Researcher: The target is a fibronectin type-III domain-containing protein from the worm Gongylonema pulchrum, and the binder is a 63-residue minibinder. The site is awkward: greasy side chains on exposed strands, with acids and a lysine close by. A binder has to cover the grease without stranding charges.
Target sequence: MAKNPYDVPKKTDKPEVVDWDKDHVDLEWKAPDDGGSPIEEYVVEMKDKHGNCCTQNIVFEFQVPGSETSARVGNLKEGEEYQFRIIAKNKAGYGEPSNPSDHVIAKPRHCEICF
Starting binder: NNPSGDLFPRIRMSPKLRRKLIRKMKKKLSGKDYRRMLRFMENGFSSKDLRYVRETIKEVLAD

A model of the two together, with the target as the first chain:
Amino acid sequence: MAKNPYDVPKKTDKPEVVDWDKDHVDLEWKAPDDGGSPIEEYVVEMKDKHGNCCTQNIVFEFQVPGSETSARVGNLKEGEEYQFRIIAKNKAGYGEPSNPSDHVIAKPRHCEICF
Amino acid sequence: NNPSGDLFPRIRMSPKLRRKLIRKMKKKLSGKDYRRMLRFMENGFSSKDLRYVRETIKEVLAD
Repeated sequence: MAKNPYDVPKKTDKPEVVDWDKDHVDLEWKAPDDGGSPIEEYVVEMKDKHGNCCTQNIVFEFQVPGSETSARVGNLKEGEEYQFRIIAKNKAGYGEPSNPSDHVIAKPRHCEICF
Repeated sequence: NNPSGDLFPRIRMSPKLRRKLIRKMKKKLSGKDYRRMLRFMENGFSSKDLRYVRETIKEVLAD
């Protein structure tokens, strides 16, 4: 029952929202344990929560090269709520998805104190 | 496709979202918007188109 010398990447820590504004969100995360083989890419899952009564979540995905651990998501709709997960991939496959980020609302950074 | 694949992320709709949309788009969208959304669904899109795609999805799923 010999195993490969490498496995899929370990679960990535939840991404951090490191900046936001009315039309973009910047994410950063730590590279996880790669399981013994270099990470080739990260899949960033973006959940765009809209419609409160219908469970109709809009989910987008995009890839980030494995050499990067940050992403900017632009052209967001002001006032909408978003949440993100990171999934690392190496040649053995996809690791376990991260826990979701904190919810973020696309809004001007200083609007937290003004109404 | 993108030969330089590492320049900008290409955004895709999730498989579940695509299945839901394809059933409804033909009824709800004009021919031009329908073809544009099909192209985005098949090929992905850049962040500059994200707002258009999101708003169009909301229209299609609004019922």
What holds the two together at the outset?

Modeller: In the starting model, the binder's first strand pairs with the target's strand around Glu61, while its third helix lies over Phe60. Binder residues Ile11, Met13, Phe45, Leu50, Val53 and Ile57 all touch Phe60, and Pro9 covers Phe62. Around them, Arg54 pairs with Asp48, Glu55 with Lys77 and Lys58 with Glu80. Structures and outcomes here are all computed from models of the interface; nothing is measured, so real binding remains unknown.

Researcher: Start with binder Arg10, on the first strand. Is the target predicted to be bound less tightly after R10I?

Modeller: No, about equally tightly, so the start remains the best design so far. Arg10 only grazes Glu61, Phe62 and Gln63. Ile10 forms a backbone hydrogen bond with Glu61, and Arg12 gains a salt bridge there, but the pose shifts and Ser14 loses its backbone bond with Val59. Gains and losses probably offset.

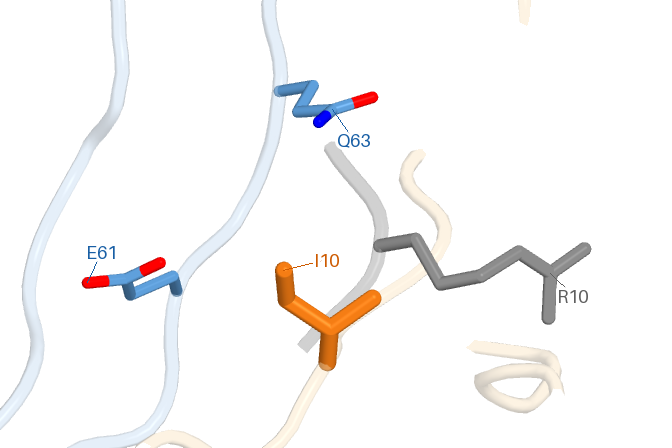
R10I, old side chain gray and new one orange, near target Glu61 and Gln63 in blue. These views use one predicted model apiece and draw its polar contacts as dashes; the text counts only contacts that most of the models share.

Researcher: I need a binder at least as good as the best design so far. Does the double mutant M13F plus R54K, one mutation in a loop and one on the third helix, clear that bar?

Modeller: No, it is predicted to fall far short, and it is dropped. Met13 touches Phe60 and Arg54 pairs with Asp48, but the mutant's model is too uncertain to read new contacts. Lysine keeps the positive charge, so charge alone doesn't explain the drop, and the two mutations can't be separated.

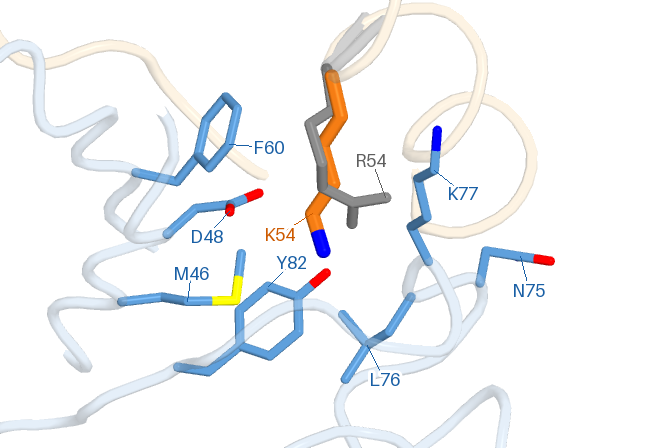
R54K beside target residues including Asp48, Phe60 and Lys77.

Researcher: If we swap in R54M alone, does the binder hold onto the target any differently?

Modeller: Yes, it is predicted to hold on better, and R54M becomes the best design so far. The salt bridge to Asp48 goes, and Met54 lies against Phe60 instead. Lys58 now pairs with Asp48. The likely reason is that an uncharged, greasy side chain suits Phe60 better, while a neighbour still answers the acid.

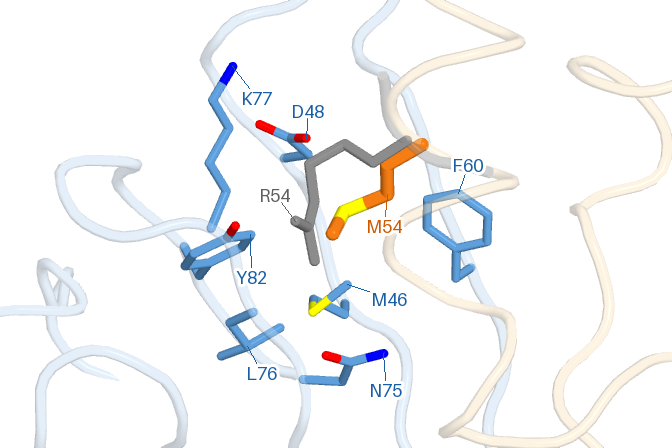
R54M beside target residues including Asp48, Phe60 and Leu76.

Researcher: How does L50H with I57L look for binding? Both are on the third helix.

Modeller: Poor; binding is predicted to deteriorate, so R54M stays. Leu50 covers Phe60 and Phe62, and Ile57 covers Ile58 and Phe60. The replacements can't be placed reliably. Polar histidine probably suits that greasy patch less than leucine, but I57L may contribute too.

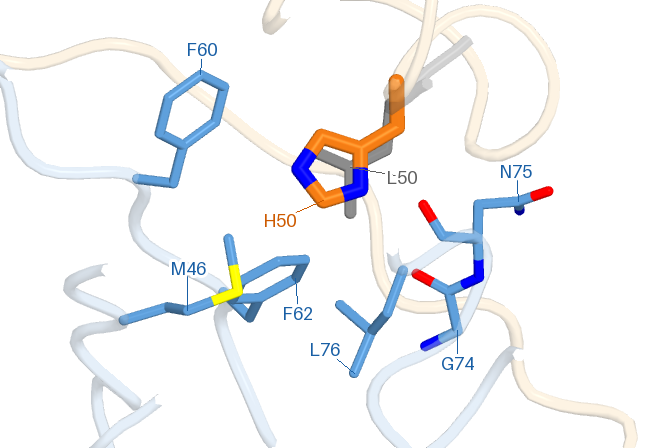
L50H beside target residues including Met46, Phe60 and Phe62.

Researcher: Is the target bound less tightly after S4Y, in the leading loop, together with K58R on the third helix?

Modeller: No, more tightly, according to the prediction, and both mutations are carried forward. Ser4 has no lasting contact, whereas Tyr4 rests on Ser70, Ala71 and Arg72. Arg58 keeps the salt bridge to Asp48 but gives up Lys58's link to Glu80. The pose also shifts, and Arg12 gains a salt bridge with Glu45. Tyr4's extra surface may help, though the pair can't be split.

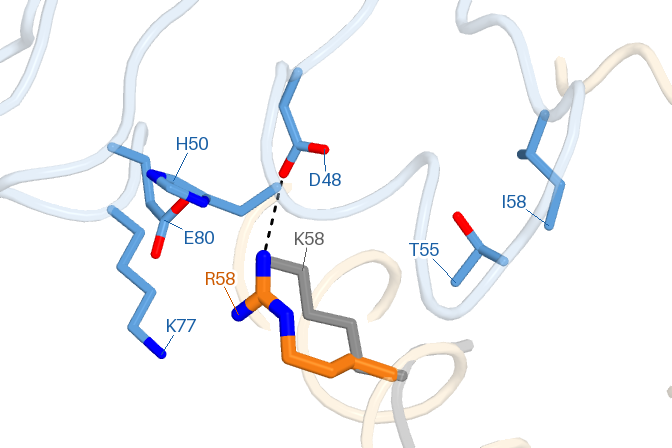
K58R beside target residues including Asp48, His50 and Glu80.

Researcher: Does the L50Q plus L61P mutant, with both mutations on the third helix, at least match the best design so far?

Modeller: No, it is expected to fall far short, and it is set aside. Leu50 covers Met46, Phe60 and Phe62. Gln50 keeps only Phe62 of those, though it reaches Asn75 and hydrogen-bonds to the backbone of Gly74 and Asn75. Those polar gains apparently don't repay the lost greasy cover. Proline can also disturb a helix, so L61P shares suspicion.

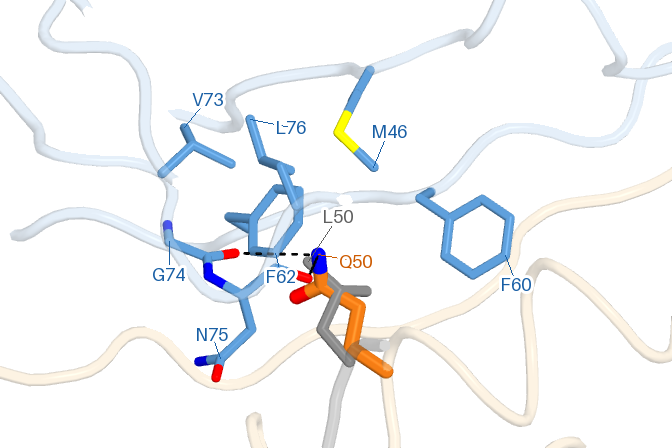
L50Q beside target residues including Met46, Phe60 and Gly74.

Researcher: With V53I and M54Y, neighbours on the third helix, does the binder hold on any differently?

Modeller: Yes, it is predicted to lose much of its hold, so the best design so far is unchanged. Ile53 covers Phe60 more fully than Val53 does. Tyr54 keeps Phe60, loses Leu76, and hydrogen-bonds to Asp48 and Glu80. Meanwhile Arg58 loses its salt bridge with Asp48. That lost charge pair may matter, but the contacts don't fully explain so large a drop.

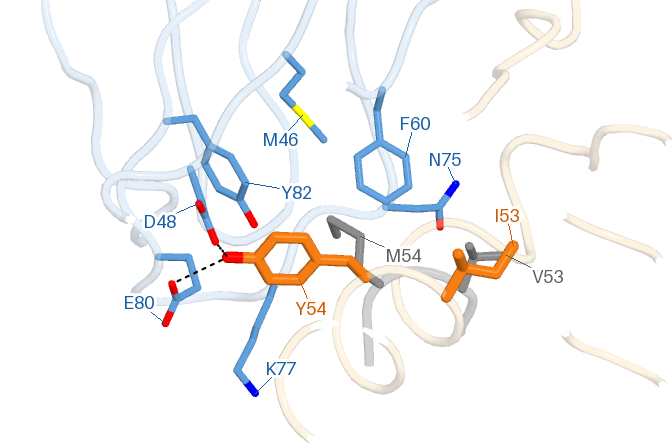
V53I and M54Y beside target residues including Asp48, Phe60 and Glu80.

Researcher: How does Y4N with R10N look for binding?

Modeller: Poor; the prediction is weaker binding, and neither mutation is kept. Tyr4's contacts with Ser70, Ala71 and Arg72 vanish with Asn4. Residue 10 keeps its backbone hydrogen bond to Glu61. The smaller side chain at position 4 is a plausible cause, but R10N also removes a positive charge near an acid.

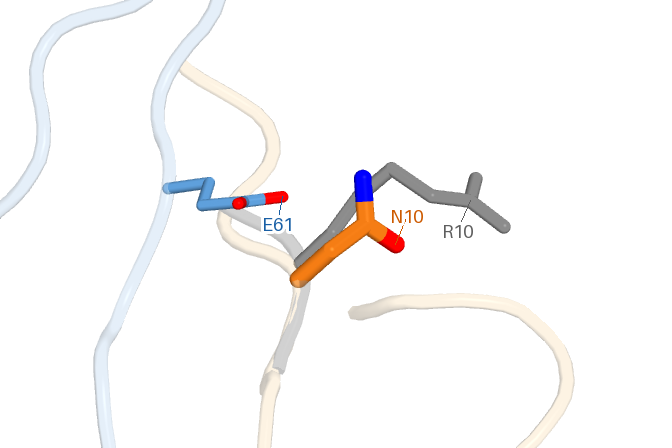
R10N beside target Glu61.

Researcher: Is the target bound less tightly after P9H, on the first strand?

Modeller: No, about equally tightly by prediction, so Pro9 stays. His9 still covers Phe62. Nearby, Met13 gains Ile58 while Leu50 lets go of Phe62. Histidine offers a ring but is polar, which may be why it brings no net gain on a greasy neighbour.

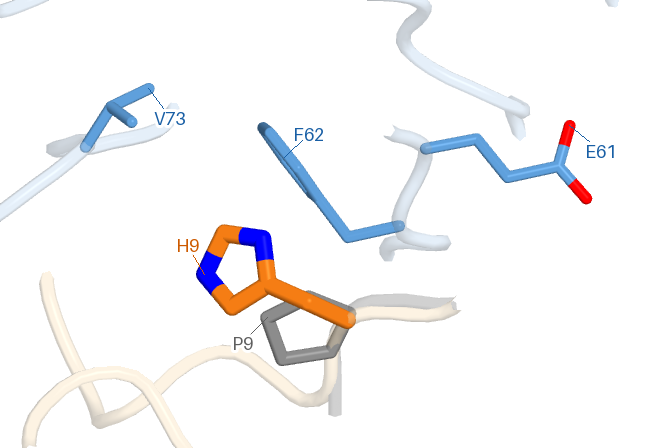
P9H beside target Glu61, Phe62 and Val73.

Researcher: Back on the third helix, does M54F with E55Q clear the bar set by the best design so far?

Modeller: No, it is predicted to fall short, and Met54 and Glu55 remain. Phe54 keeps Phe60 but trades Leu76 for Asp48. Residue 55 brushes Lys77 before and after, although glutamine no longer offers a negative charge to that lysine. A rigid ring may fit here less well than flexible methionine, but the pairing leaves that open.

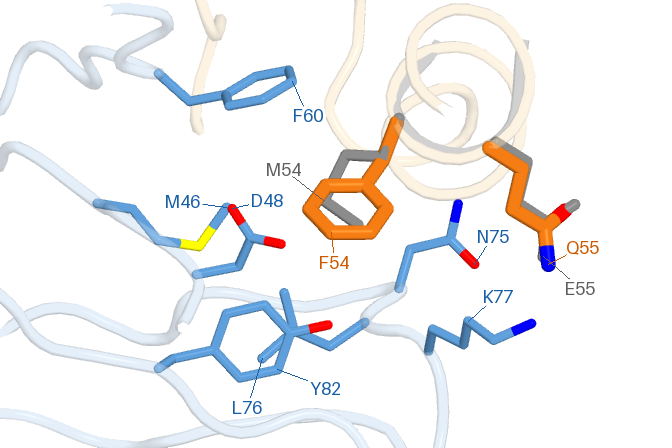
M54F and E55Q beside target residues including Asp48, Phe60 and Lys77.

Researcher: If we swap in Y4E and K48N, in the leading loop and on the third helix, does anything change?

Modeller: Not really; predicted binding is about the same, and the best design so far stands. Glu4 loses all of Tyr4's contacts. Residue 48 keeps its hydrogen bond to Asn75, which comes from the binder's backbone and so survives the new side chain. Tyr4's contacts therefore look less than essential, unless K48N compensates.

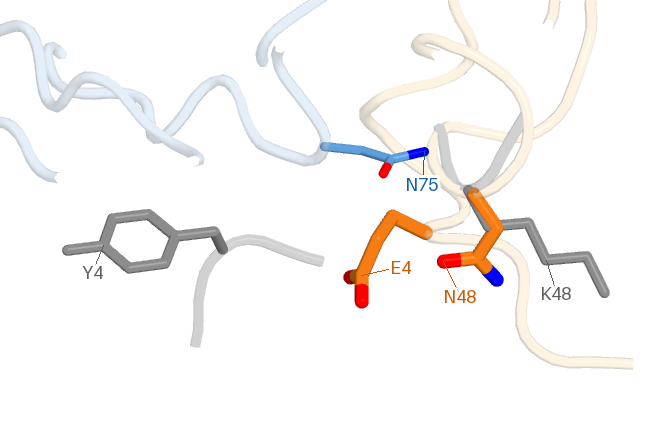
Y4E and K48N, with target Asn75 drawn.

Researcher: How does F45L with R51G look, one in a loop and one on the third helix?

Modeller: Unfavourable; binding is predicted to weaken, and the mutant is dropped. Phe45 touches Phe60, and Leu45 doesn't. Arg51 loses its contact with Asn75 when cut to glycine, though the backbone bond there persists. Losing two side-chain contacts probably hurts, but the shares are unknown.

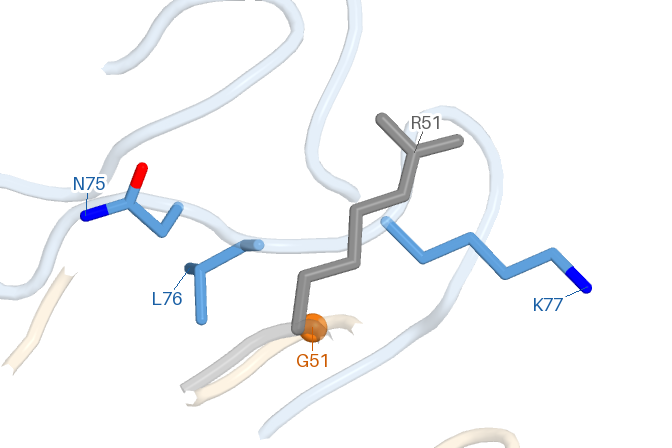
R51G beside target Asn75, Leu76 and Lys77.

Researcher: Is the target bound less tightly after R12W, on the first strand, plus S47D on the third helix?

Modeller: Yes, less tightly by prediction, so both original residues stay. Arg12 forms salt bridges with Glu45 and Glu61. Trp12 keeps the backbone bond to Val59 but can't replace that charge. Asp47 gains a backbone bond to Asn75, while Arg58 loses Asp48. The missing positive charge is a likely cause, though S47D is also in play.

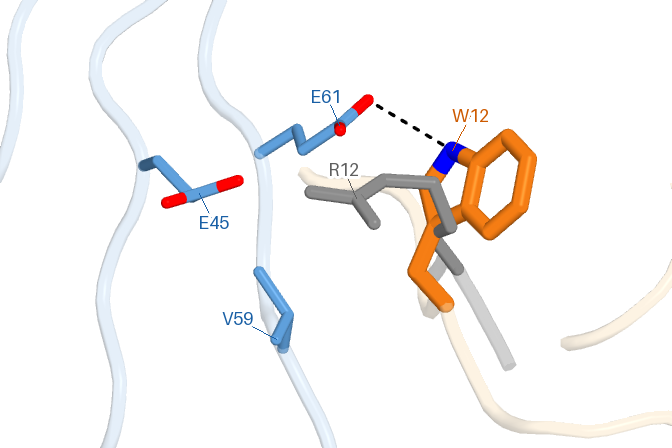
R12W beside target Glu45, Val59 and Glu61.

Researcher: Does S47Y on its own match the best design so far?

Modeller: No, it is predicted to fall far short, and Ser47 stays. Ser47 just grazes Gly74 and Asn75. Tyr47 gains Phe62, Val73 and Gly74, yet Arg51 loses its backbone bond with Asn75. The added contacts don't explain the result; the ring may simply be too bulky here.

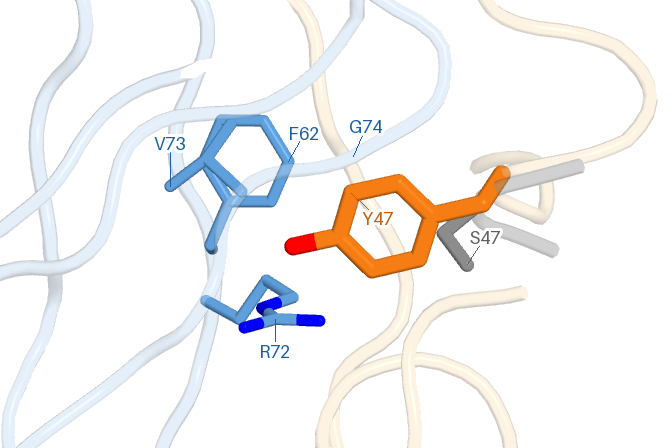
S47Y beside target Phe62, Arg72, Val73 and Gly74.

Researcher: With Y4I and R10F, does the binder hold on any differently?

Modeller: Yes, it is predicted to lose hold, and neither mutation is adopted. Ile4 keeps only Arg72 of Tyr4's three contacts. Phe10 retains the backbone bond to Glu61, but Arg58 loses its salt bridge with Asp48. Weaker charge pairing may contribute; which mutation matters more is unclear.

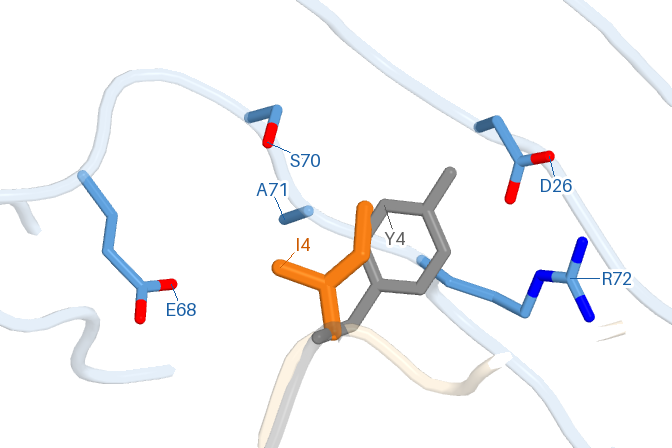
Y4I beside target residues including Ser70, Ala71 and Arg72.

Researcher: How does I11V, on the first strand, look together with S47Q?

Modeller: Promising: binding is predicted to improve, and the pair joins the best design so far. Val11 still covers Phe60. Gln47 touches Val73 and Gly74, and its side chain hydrogen-bonds to Gly74's backbone while its own backbone bonds to Asn75. A flexible polar side chain plausibly suits this exposed backbone, although I11V isn't tested apart.

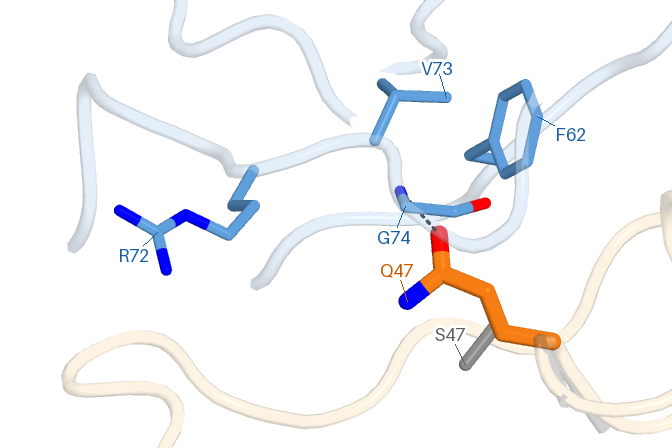
S47Q beside target Phe62, Arg72, Val73 and Gly74.

Researcher: Is the target bound less tightly after P3S, in the leading loop?

Modeller: Yes, much less tightly by prediction, so Pro3 is retained. Its only contact is a light touch on Arg72, which Ser3 loses. But the pose shifts: Pro9 leaves Phe62, and Arg12 loses Glu45. Serine is less rigid than proline, which may loosen the loop, though the contacts alone don't settle it.

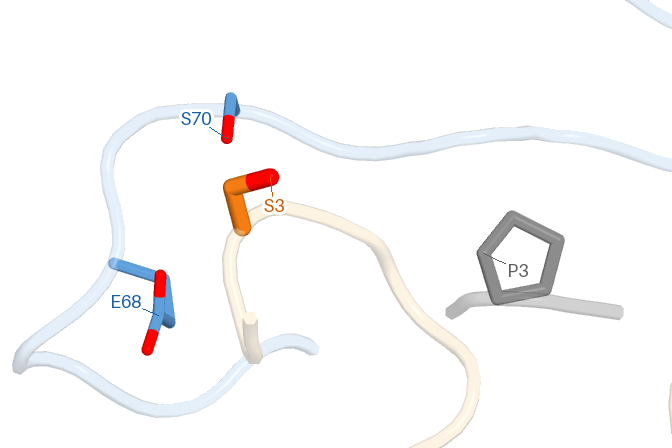
P3S, with target Glu68 and Ser70 drawn.

Researcher: Does P9F clear the bar?

Modeller: Yes, and it is predicted to surpass it, so P9F becomes the best design so far. Phe9 covers Phe62, as Pro9 does. Leu50 releases Phe62 and Arg51 loses its backbone bond with Asn75, yet the balance is favourable. A larger, greasy aromatic ring probably suits Phe62 better than proline or polar histidine.

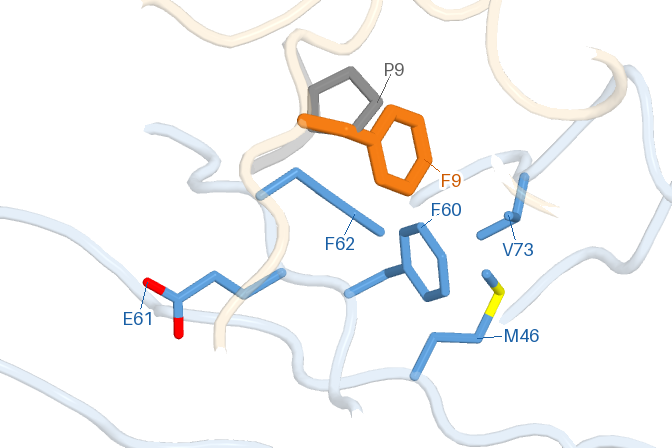
P9F beside target residues including Phe60, Phe62 and Val73.

Researcher: If we swap in F8M, next door on the first strand, does the hold change?

Modeller: Not noticeably; predicted binding is about the same, and Phe8 stays. Either residue just skims Glu61, Phe62 and Gln63. Tyr4 gains Gly74 while Leu7 loses Val73. With so little contact at position 8, one greasy side chain plausibly serves as well as another.

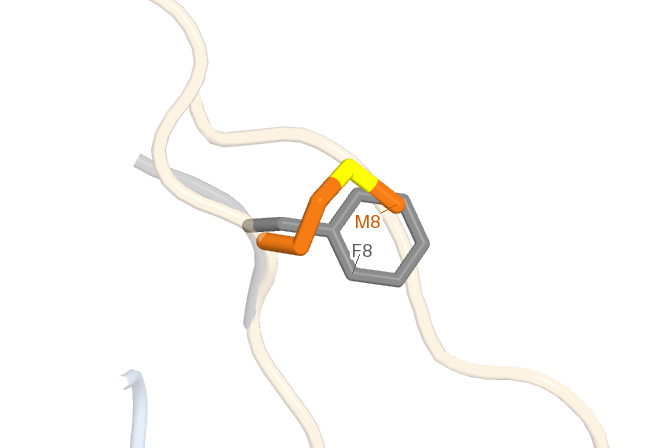
F8M, with no target residue close enough to be drawn.

Researcher: So which design comes out on top?

Modeller: The one carrying S4Y, P9F, I11V, S47Q, R54M and K58R, predicted to be far better than the start.
Final binder: NNPYGDLFFRVRMSPKLRRKLIRKMKKKLSGKDYRRMLRFMENGFSQKDLRYVMETIREVLAD

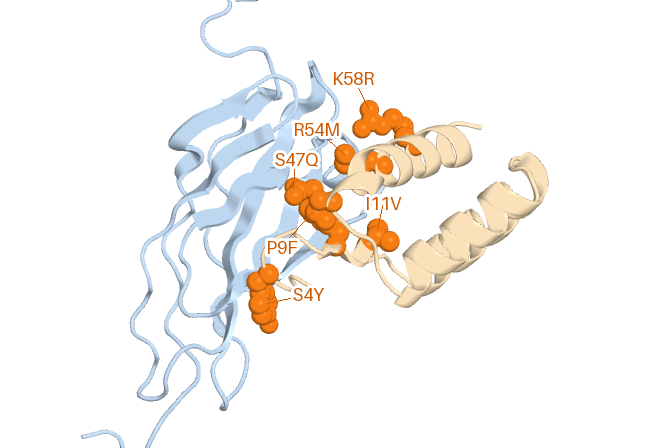
The whole final complex, target pale blue and binder pale orange, with side chains that differ from the start as orange spheres.

Researcher: What does this target want from a binder?

Modeller: The predictions favor greasy cover over Phe60 and Phe62. Position 9 does best with phenylalanine, and position 54 with methionine; lysine, tyrosine and phenylalanine at 54 all fare worse, though each arrives with a second mutation. Keep leucine at 50, since both polar replacements coincide with losses, again in pairs.

Around that core, charge should answer charge. Arg12 faces Glu45 and Glu61, and Arg58 faces Asp48 and Glu80; the one mutant lacking Arg12 is worse, but it also carries S47D. At position 47, near Gly74 and Asn75, glutamine looks suitable and tyrosine clearly doesn't.

Keep Pro3, whose loss is costly despite its slight contact. Positions 8 and 10 make mostly light or backbone contacts: F8M and R10I are neutral, though R10N and R10F appear in weaker pairs. Tyr4 is uncertain, because its contacts can vanish without a predicted cost. Above all, avoid judging a mutation by contact count: Tyr47 gains several and still does far worse.